# Mutations in a nanobody against a DUF2188 protein

The target was a DUF2188 domain-containing protein from Gammaproteobacteria.

Target sequence: MPYFIYNIDPKKQLTYLDNNPNYREAREQARGLRAAQAEDDKGTIKIVFAQNQNEAERLLQATREAPVIGDD

Starting nanobody, numbered sequentially: DVQLVESGGGLVQPGGSLRLSCAASGDISGIDAMGWYRQAPGKQRELVATIDEYGGTDYADSVKGRFTISRDNAKNTVYLQMNSLRPEDTAVYYCNAEKLENPHIEDAYWGQGTLVTVSS

Predicted complex (target, then binder):
Amino acid sequence: MPYFIYNIDPKKQLTYLDNNPNYREAREQARGLRAAQAEDDKGTIKIVFAQNQNEAERLLQATREAPVIGDD
Amino acid sequence: DVQLVESGGGLVQPGGSLRLSCAASGDISGIDAMGWYRQAPGKQRELVATIDEYGGTDYADSVKGRFTISRDNAKNTVYLQMNSLRPEDTAVYYCNAEKLENPHIEDAYWGQGTLVTVSS
Repeated sequence: MPYFIYNIDPKKQLTYLDNNPNYREAREQARGLRAAQAEDDKGTIKIVFAQNQNEAERLLQATREAPVIGDD
Repeated sequence: DVQLVESGGGLVQPGGSLRLSCAASGDISGIDAMGWYRQAPGKQRELVATIDEYGGTDYADSVKGRFTISRDNAKNTVYLQMNSLRPEDTAVYYCNAEKLENPHIEDAYWGQGTLVTVSS
């Protein structure tokens, strides 16, 4: 199950960047991408642990929504 | 949401020392590494030093032996001790925190930056 690396811009558009099966390698890659971001780039680099790219994007979109009250 | 506040920047002569601090507040549960990046004018930002939750550290080659990162877990604060400063260390220094938001997602947070100027 891979670690996906995404950029999320301020308008919440997702851009797939890469994936890696190893967390340490994914974290170092994300650190390199964060270092290389231009000063005016307001995007956020995130790492997502998921089965596939579709699940990774579903998880990224879901983190911005609160659960419906009463669904606990 | 995590807030990072840097302090300790300033003007220093070559060969001098400064100590930067970065205090983390807000939803800090899940932070598993903190670190410092720097960006000189007209240059790409670079990773300077990291410290993980177990105290493991890593440094850019350009600062090894001169800079030391440390963490005070009780204060949720990391420090960058900068010794033997050189003009090429002049940059805005940014604190960074890496946080596991949930079992699936790791995110990063940034401070606003603190300016370090090394000049005669």

All structures and binding effects were computed, and none was tested by experiment.

## CDR1 and the CDR3 strand

The first mutant changed binder alanine 33, a CDR1 residue that grazed target Arg31, to asparagine. With this mutation introduced, predicted affinity held steady, and the starting design was retained. Asn33 hydrogen-bonded to Arg31, but binder Leu47 and Thr50 lost their packing there, which may have cancelled the gain.

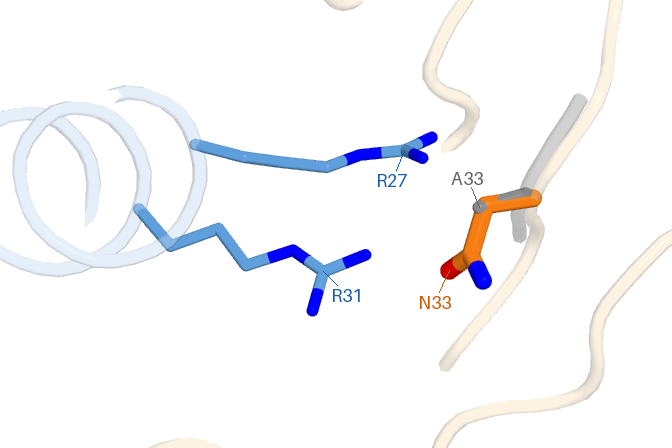
Alanine 33 to asparagine beside target Arg27 and Arg31, with the old side chain gray, the new one orange and target residues blue. Here and below, any dashes link polar atoms that lie close in one sampled model; the description keeps to bonds found in a majority of the models.

In CDR3, glutamate 106 was changed to asparagine and alanine 108 to methionine. Glu106 had formed a salt bridge with target Arg34 and met target Ile47 through packing and a backbone hydrogen bond, while Ala108 lay against Arg34. The modelled interface was far worse than that of the starting design. No reliable binding position emerged, so the contacts offered no explanation.

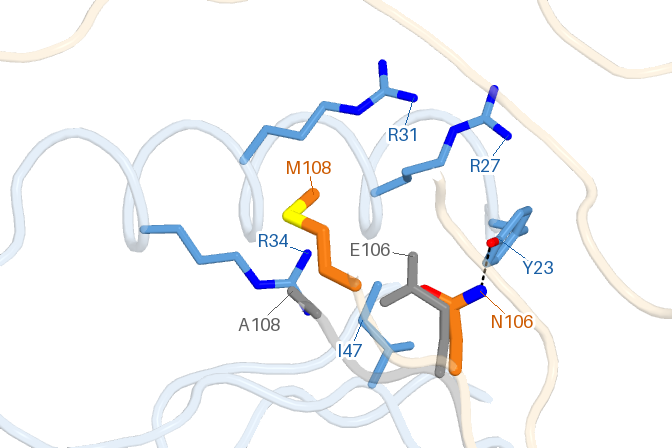
Glutamate 106 to asparagine and alanine 108 to methionine, near target Arg34 and Ile47.

The next mutant combined histidine 104 to arginine with glutamate 106 to isoleucine. His104 had bonded to the backbone of target Phe49 and touched target Leu59, and Glu106 had paired with target Arg34. Binding was predicted to be better, and this became the best design so far. Arg104 kept the histidine's contacts, adding packing on Phe49 and a salt bridge to target Glu55. Ile106 gave up its predecessor's salt bridge but reached target Tyr23 and Arg27. Either mutation could have supplied the gain, perhaps by burying more surface.

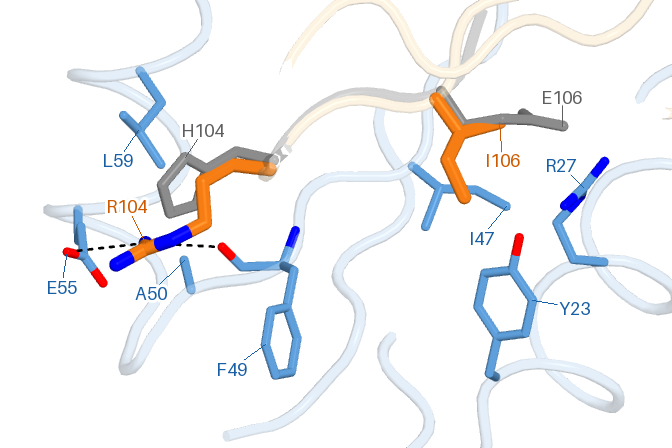
Histidine 104 to arginine and glutamate 106 to isoleucine, with target Tyr23, Arg27, Phe49 and Glu55.

On this new background, glutamate 98 to tryptophan was paired with arginine 104 to leucine. Glu98, in CDR3, had formed salt bridges with target Arg27, Arg31 and Arg34, and Arg104 with target Glu55. The predicted grip loosened sharply. The complex could not be modelled with confidence, possibly because charge pairing was removed at both sites.

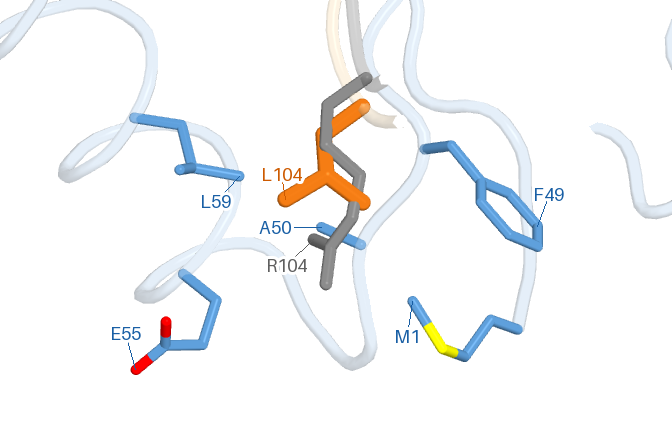
Arginine 104 to leucine, near target Phe49, Glu55 and Leu59.

Arginine 104 to lysine was tested alone, altering the side chain that met target Phe49, Glu55 and Leu59. With lysine in the binder, computed affinity fell. The salt bridge and local packing survived, but the side-chain hydrogen bond to the Phe49 backbone disappeared, as did a contact between binder Gln39 and target Glu39. Positive charge alone seemed insufficient, and arginine's flat end may have fitted better.

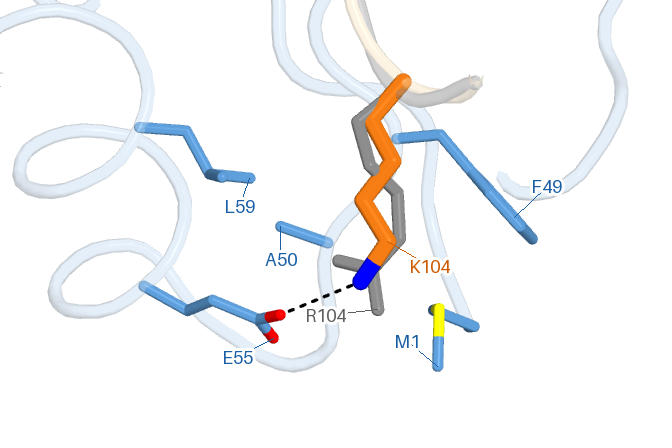
Arginine 104 to lysine, near target Phe49, Glu55 and Leu59.

## Around the target's arginine-rich helix

Alanine 33, in marginal contact with target Arg27 and Arg31, was next changed to valine. Predicted affinity rose, and Val33 was carried forward. Valine still only brushed those arginines, and binder Thr50 lost its packing on Arg31, so the contacts did not explain the improvement.

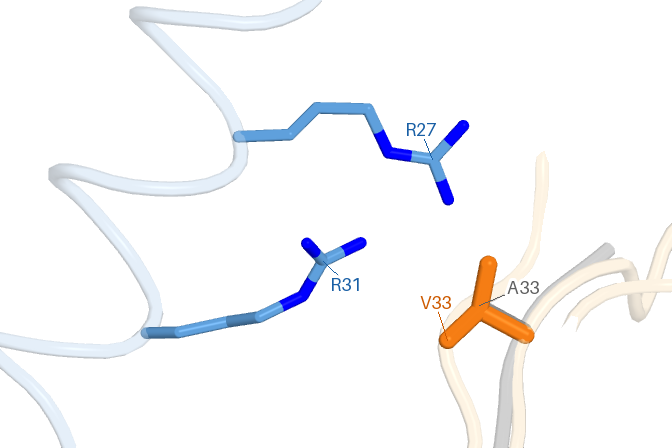
Alanine 33 to valine, beside target Arg27 and Arg31.

Glutamate 98 to phenylalanine and aspartate 107 to serine replaced two CDR3 acids, the first paired with target Arg27 and Arg31, the second with target Lys46. The interface was expected to be much worse than that of the best design so far. Phe98 rested against target Arg27, Ala30, Arg31 and Ile47, and Ser107 hydrogen-bonded to Lys46. The salt bridges at both positions vanished, along with one from binder Asp32 to Arg27, and the new contacts apparently could not replace them.

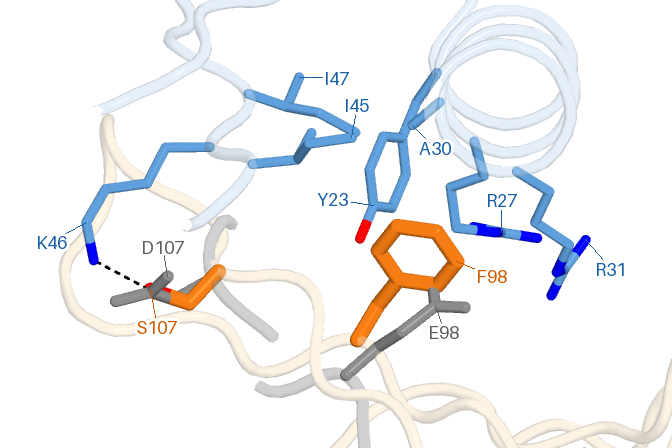
Glutamate 98 to phenylalanine and aspartate 107 to serine, with target Arg27, Arg31 and Lys46.

Aspartate 32 to glutamine, in CDR1, was combined with glutamate 98 to tryptophan. Both acids had paired with target Arg27, and Glu98 also with target Arg31. With these mutations made, binding was predicted to be far poorer. The binder had no dependable placement, plausibly because it had lost negative charge opposite a positive surface.

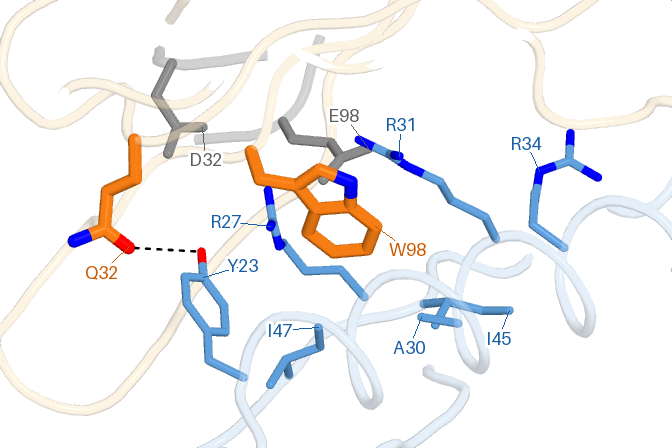
Glutamate 98 to tryptophan and aspartate 32 to glutamine, near target Arg27, Arg31 and Arg34.

Another mutant joined threonine 50 to glutamate with aspartate 107 to serine. Thr50, in CDR2, had lightly touched target Arg31, while Asp107 held its salt bridge to target Lys46. The modelled hold on the target weakened greatly. The structure was too uncertain to show which mutation was responsible.

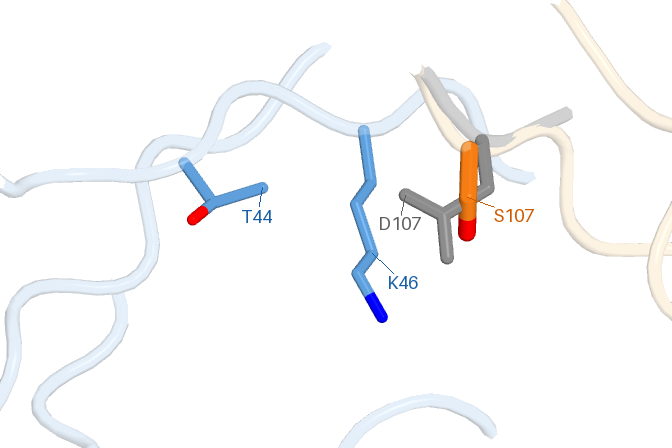
Aspartate 107 to serine, beside target Thr44 and Lys46.

## CDR3 along the target's strand

Arginine 104 to threonine was made together with alanine 108 to serine. Arg104 had engaged target Phe49, Glu55 and Leu59, and Ala108 target Arg34. When both went into the binder, predicted affinity dropped. Ser108 hydrogen-bonded to Arg34, but Thr104 retained only the backbone pairing with Phe49. Threonine was probably too short to cover this patch, although its effect was not isolated.

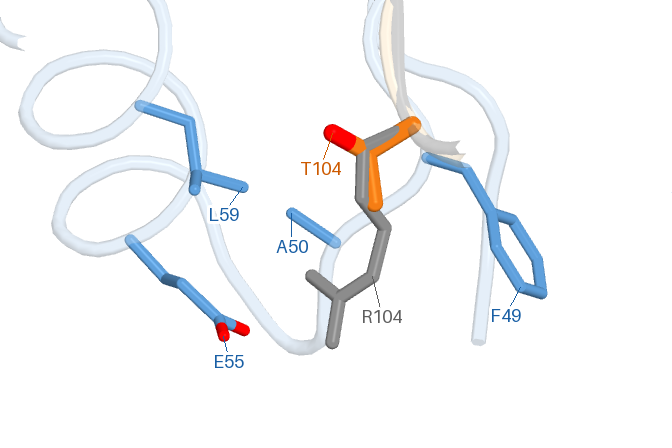
Arginine 104 to threonine, near target Phe49, Glu55 and Leu59.

Arginine 104 to tyrosine placed an aromatic ring at the same patch. Computed affinity stayed about level, and arginine was retained. Tyr104 lacked the salt bridge and side-chain hydrogen bond, but kept the backbone pairing with target Phe49 and packing on target Leu59, while binder Ile105 gained contact with target Leu60. A large, flat side chain thus appeared able to serve without a charge.

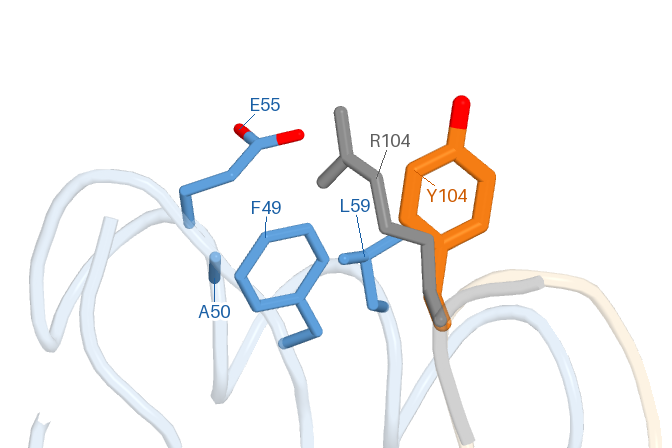
Arginine 104 to tyrosine, near target Phe49, Glu55 and Leu59.

Threonine 50 to glutamine was then paired with isoleucine 106 to arginine. Thr50 had skimmed target Arg31, and Ile106 had nestled against target Tyr23, Arg27 and Ile47. The predicted interface was far inferior to that of the best design so far. Gln50 remained peripheral. Arg106 kept the packing and hydrogen-bonded to Tyr23, but brought its positive charge close to Arg27, which lost its salt bridge to binder Asp32. Charge repulsion was a likely contributor.

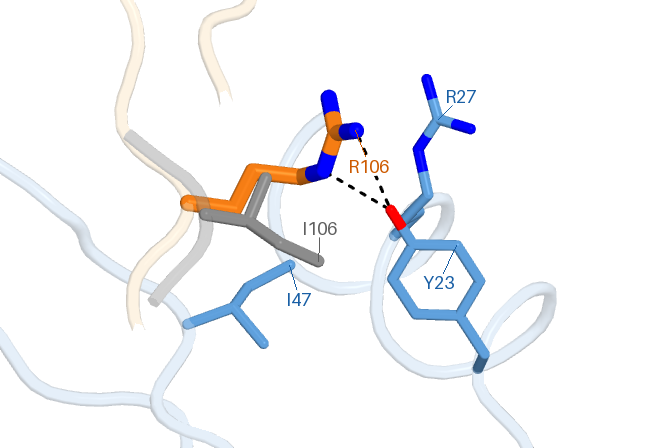
Isoleucine 106 to arginine, among target Tyr23, Arg27 and Ile47.

Threonine 57 to alanine accompanied aspartate 107 to threonine. Thr57, in CDR2, had no consistent target contact, whereas Asp107 had both packed and paired with target Lys46. Binding was expected to be better, and both mutations were kept. Thr107 still lay against Lys46, whose salt bridge passed to binder Glu101. Binder Ile105 gained packing on target Leu59 and Leu60, although binder Ile106 lost packing on target Ile47. The loop may have settled more favorably, but neither mutation could be credited separately.

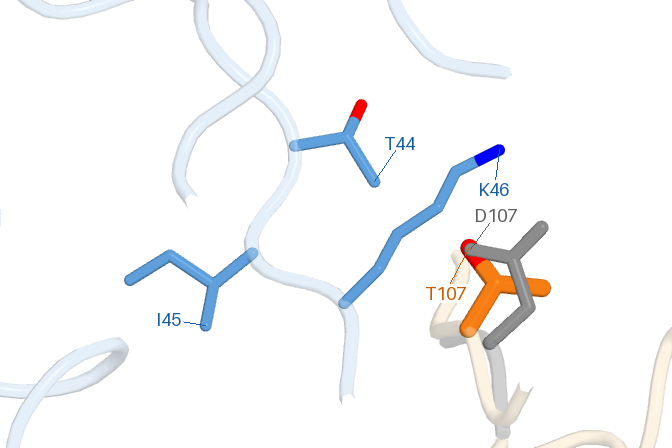
Aspartate 107 to threonine, beside target Thr44, Ile45 and Lys46.

## The CDR3 tip and the helix bearing target Leu59

Asparagine 102 to threonine was tested with isoleucine 105 to serine. Asn102 had just reached target Thr63, while Ile105 had sat among target Lys46, Val48, Leu59, Leu60 and Thr63. The mutant's predicted grip slackened severely. Thr102 made no stable contact, Ser105 only grazed target Ile47 and Val48, and binder Glu101 lost its salt bridge. A small polar residue probably left the largely hydrophobic site unfilled, though position 102 may also have contributed.

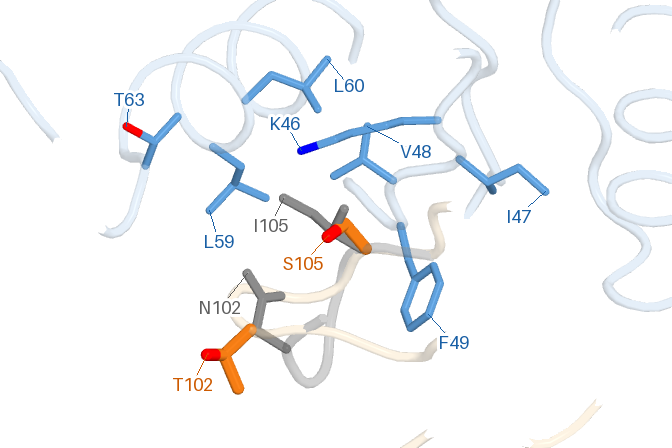
Isoleucine 105 to serine and asparagine 102 to threonine, with target Val48, Leu59, Leu60 and Thr63.

Glutamate 101 to leucine and arginine 104 to histidine replaced the salt-bridge partners of target Lys46 and Glu55, respectively. With both in the binder, modelled affinity held, and neither was adopted. Leu101 brushed target Thr63, and His104 preserved the hydrogen bonds to target Phe49 and the packing on target Leu59. Both salt bridges therefore seemed dispensable in this setting.

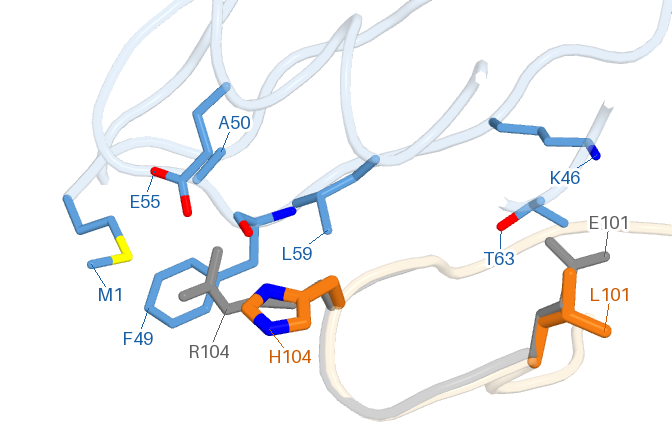
Arginine 104 to histidine and glutamate 101 to leucine, with target Lys46, Phe49, Glu55 and Thr63.

## The base of CDR3

Glutamate 98 to alanine shortened the side chain that paired with target Arg27 and Arg31. With this single mutation introduced, predicted affinity fell steeply, and no trustworthy complex was obtained. Because nothing else was changed, the result pointed to Glu98 itself, probably acting through its salt bridges.

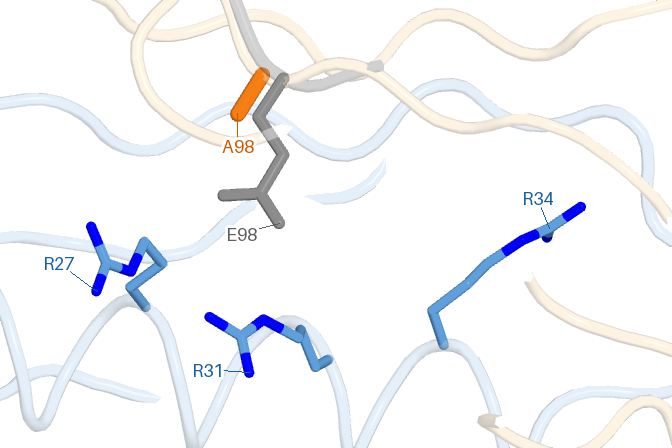
Glutamate 98 to alanine, facing target Arg27, Arg31 and Arg34.

Glutamate 98 to leucine was combined with threonine 107 to valine. Glu98 had bridged the same target arginines, and Thr107 had leaned on target Lys46. The computed interface was much worse than that of the best design so far. The binding position was unresolved, but the loss was consistent with a need for charge as well as bulk at position 98.

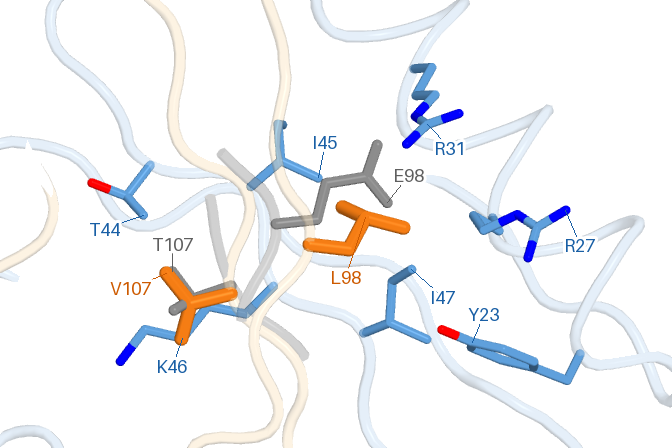
Glutamate 98 to leucine and threonine 107 to valine, near target Arg27, Arg31 and Lys46.

Glutamate 98 to aspartate kept an acid opposite target Arg27 and Arg31, while alanine 108 to tyrosine enlarged the residue touching target Arg34. Binding was predicted to be far poorer. Asp98 kept the salt bridges but no longer packed on Arg31. Tyr108 pressed against target Ala30, Arg31 and Ile45, and binder framework residues Tyr37, Gln44 and Arg45 lost contacts with target Arg34 or Ala36. The bulky ring may have displaced the framework, although the shorter acid could also have mattered.

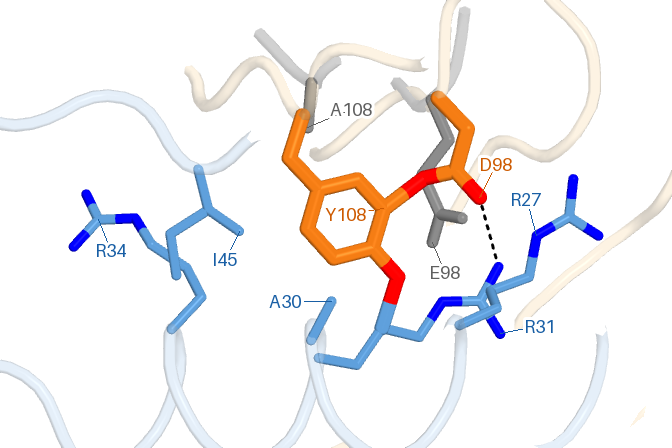
Alanine 108 to tyrosine and glutamate 98 to aspartate, with target Arg27, Arg31, Arg34 and Ile45.

## The whole interface

The best design overall carried alanine 33 to valine, threonine 57 to alanine, histidine 104 to arginine, glutamate 106 to isoleucine and aspartate 107 to threonine. It was predicted to bind far better than the starting nanobody, with a confidently modelled interface.

Final sequence: DVQLVESGGGLVQPGGSLRLSCAASGDISGIDVMGWYRQAPGKQRELVATIDEYGGADYADSVKGRFTISRDNAKNTVYLQMNSLRPEDTAVYYCNAEKLENPRIITAYWGQGTLVTVSS

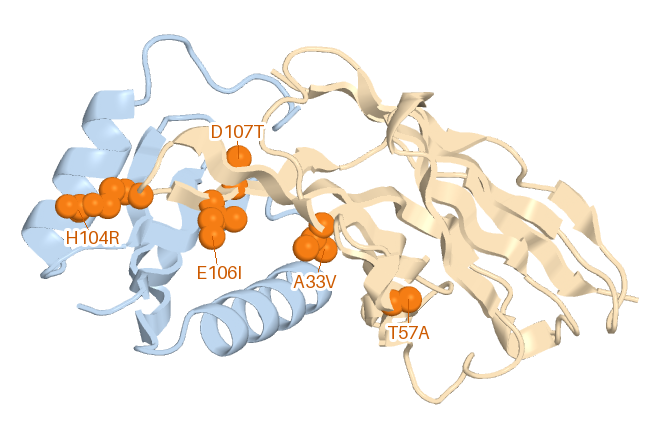
The final complex, with the target pale blue, the binder pale orange and side chains that differ from the start as orange spheres.

The predictions favored a binder that offered acids to the target's arginine-rich helix, above all Glu98 opposite target Arg27 and Arg31, with binder Asp32 alongside. They also favored backbone pairing of binder positions 104 and 106 with target Phe49 and Ile47. Position 104 appeared to suit a flat side chain such as arginine, tyrosine or histidine. The preferred design had hydrophobic isoleucines at 105, against target Val48, Leu59 and Leu60, and at 106, against target Tyr23 and Arg27. It also had valine at 33, threonine at 107 beside target Lys46, and a small alanine at 108, where the framework closed around target Arg34.

The predictions argued most directly against removing the acid at binder position 98 and, less strongly, against lysine at 104. On the weaker evidence of paired mutations, they also disfavored threonine or leucine at 104, a small polar residue at 105, positive charge at 106 and bulk at 108.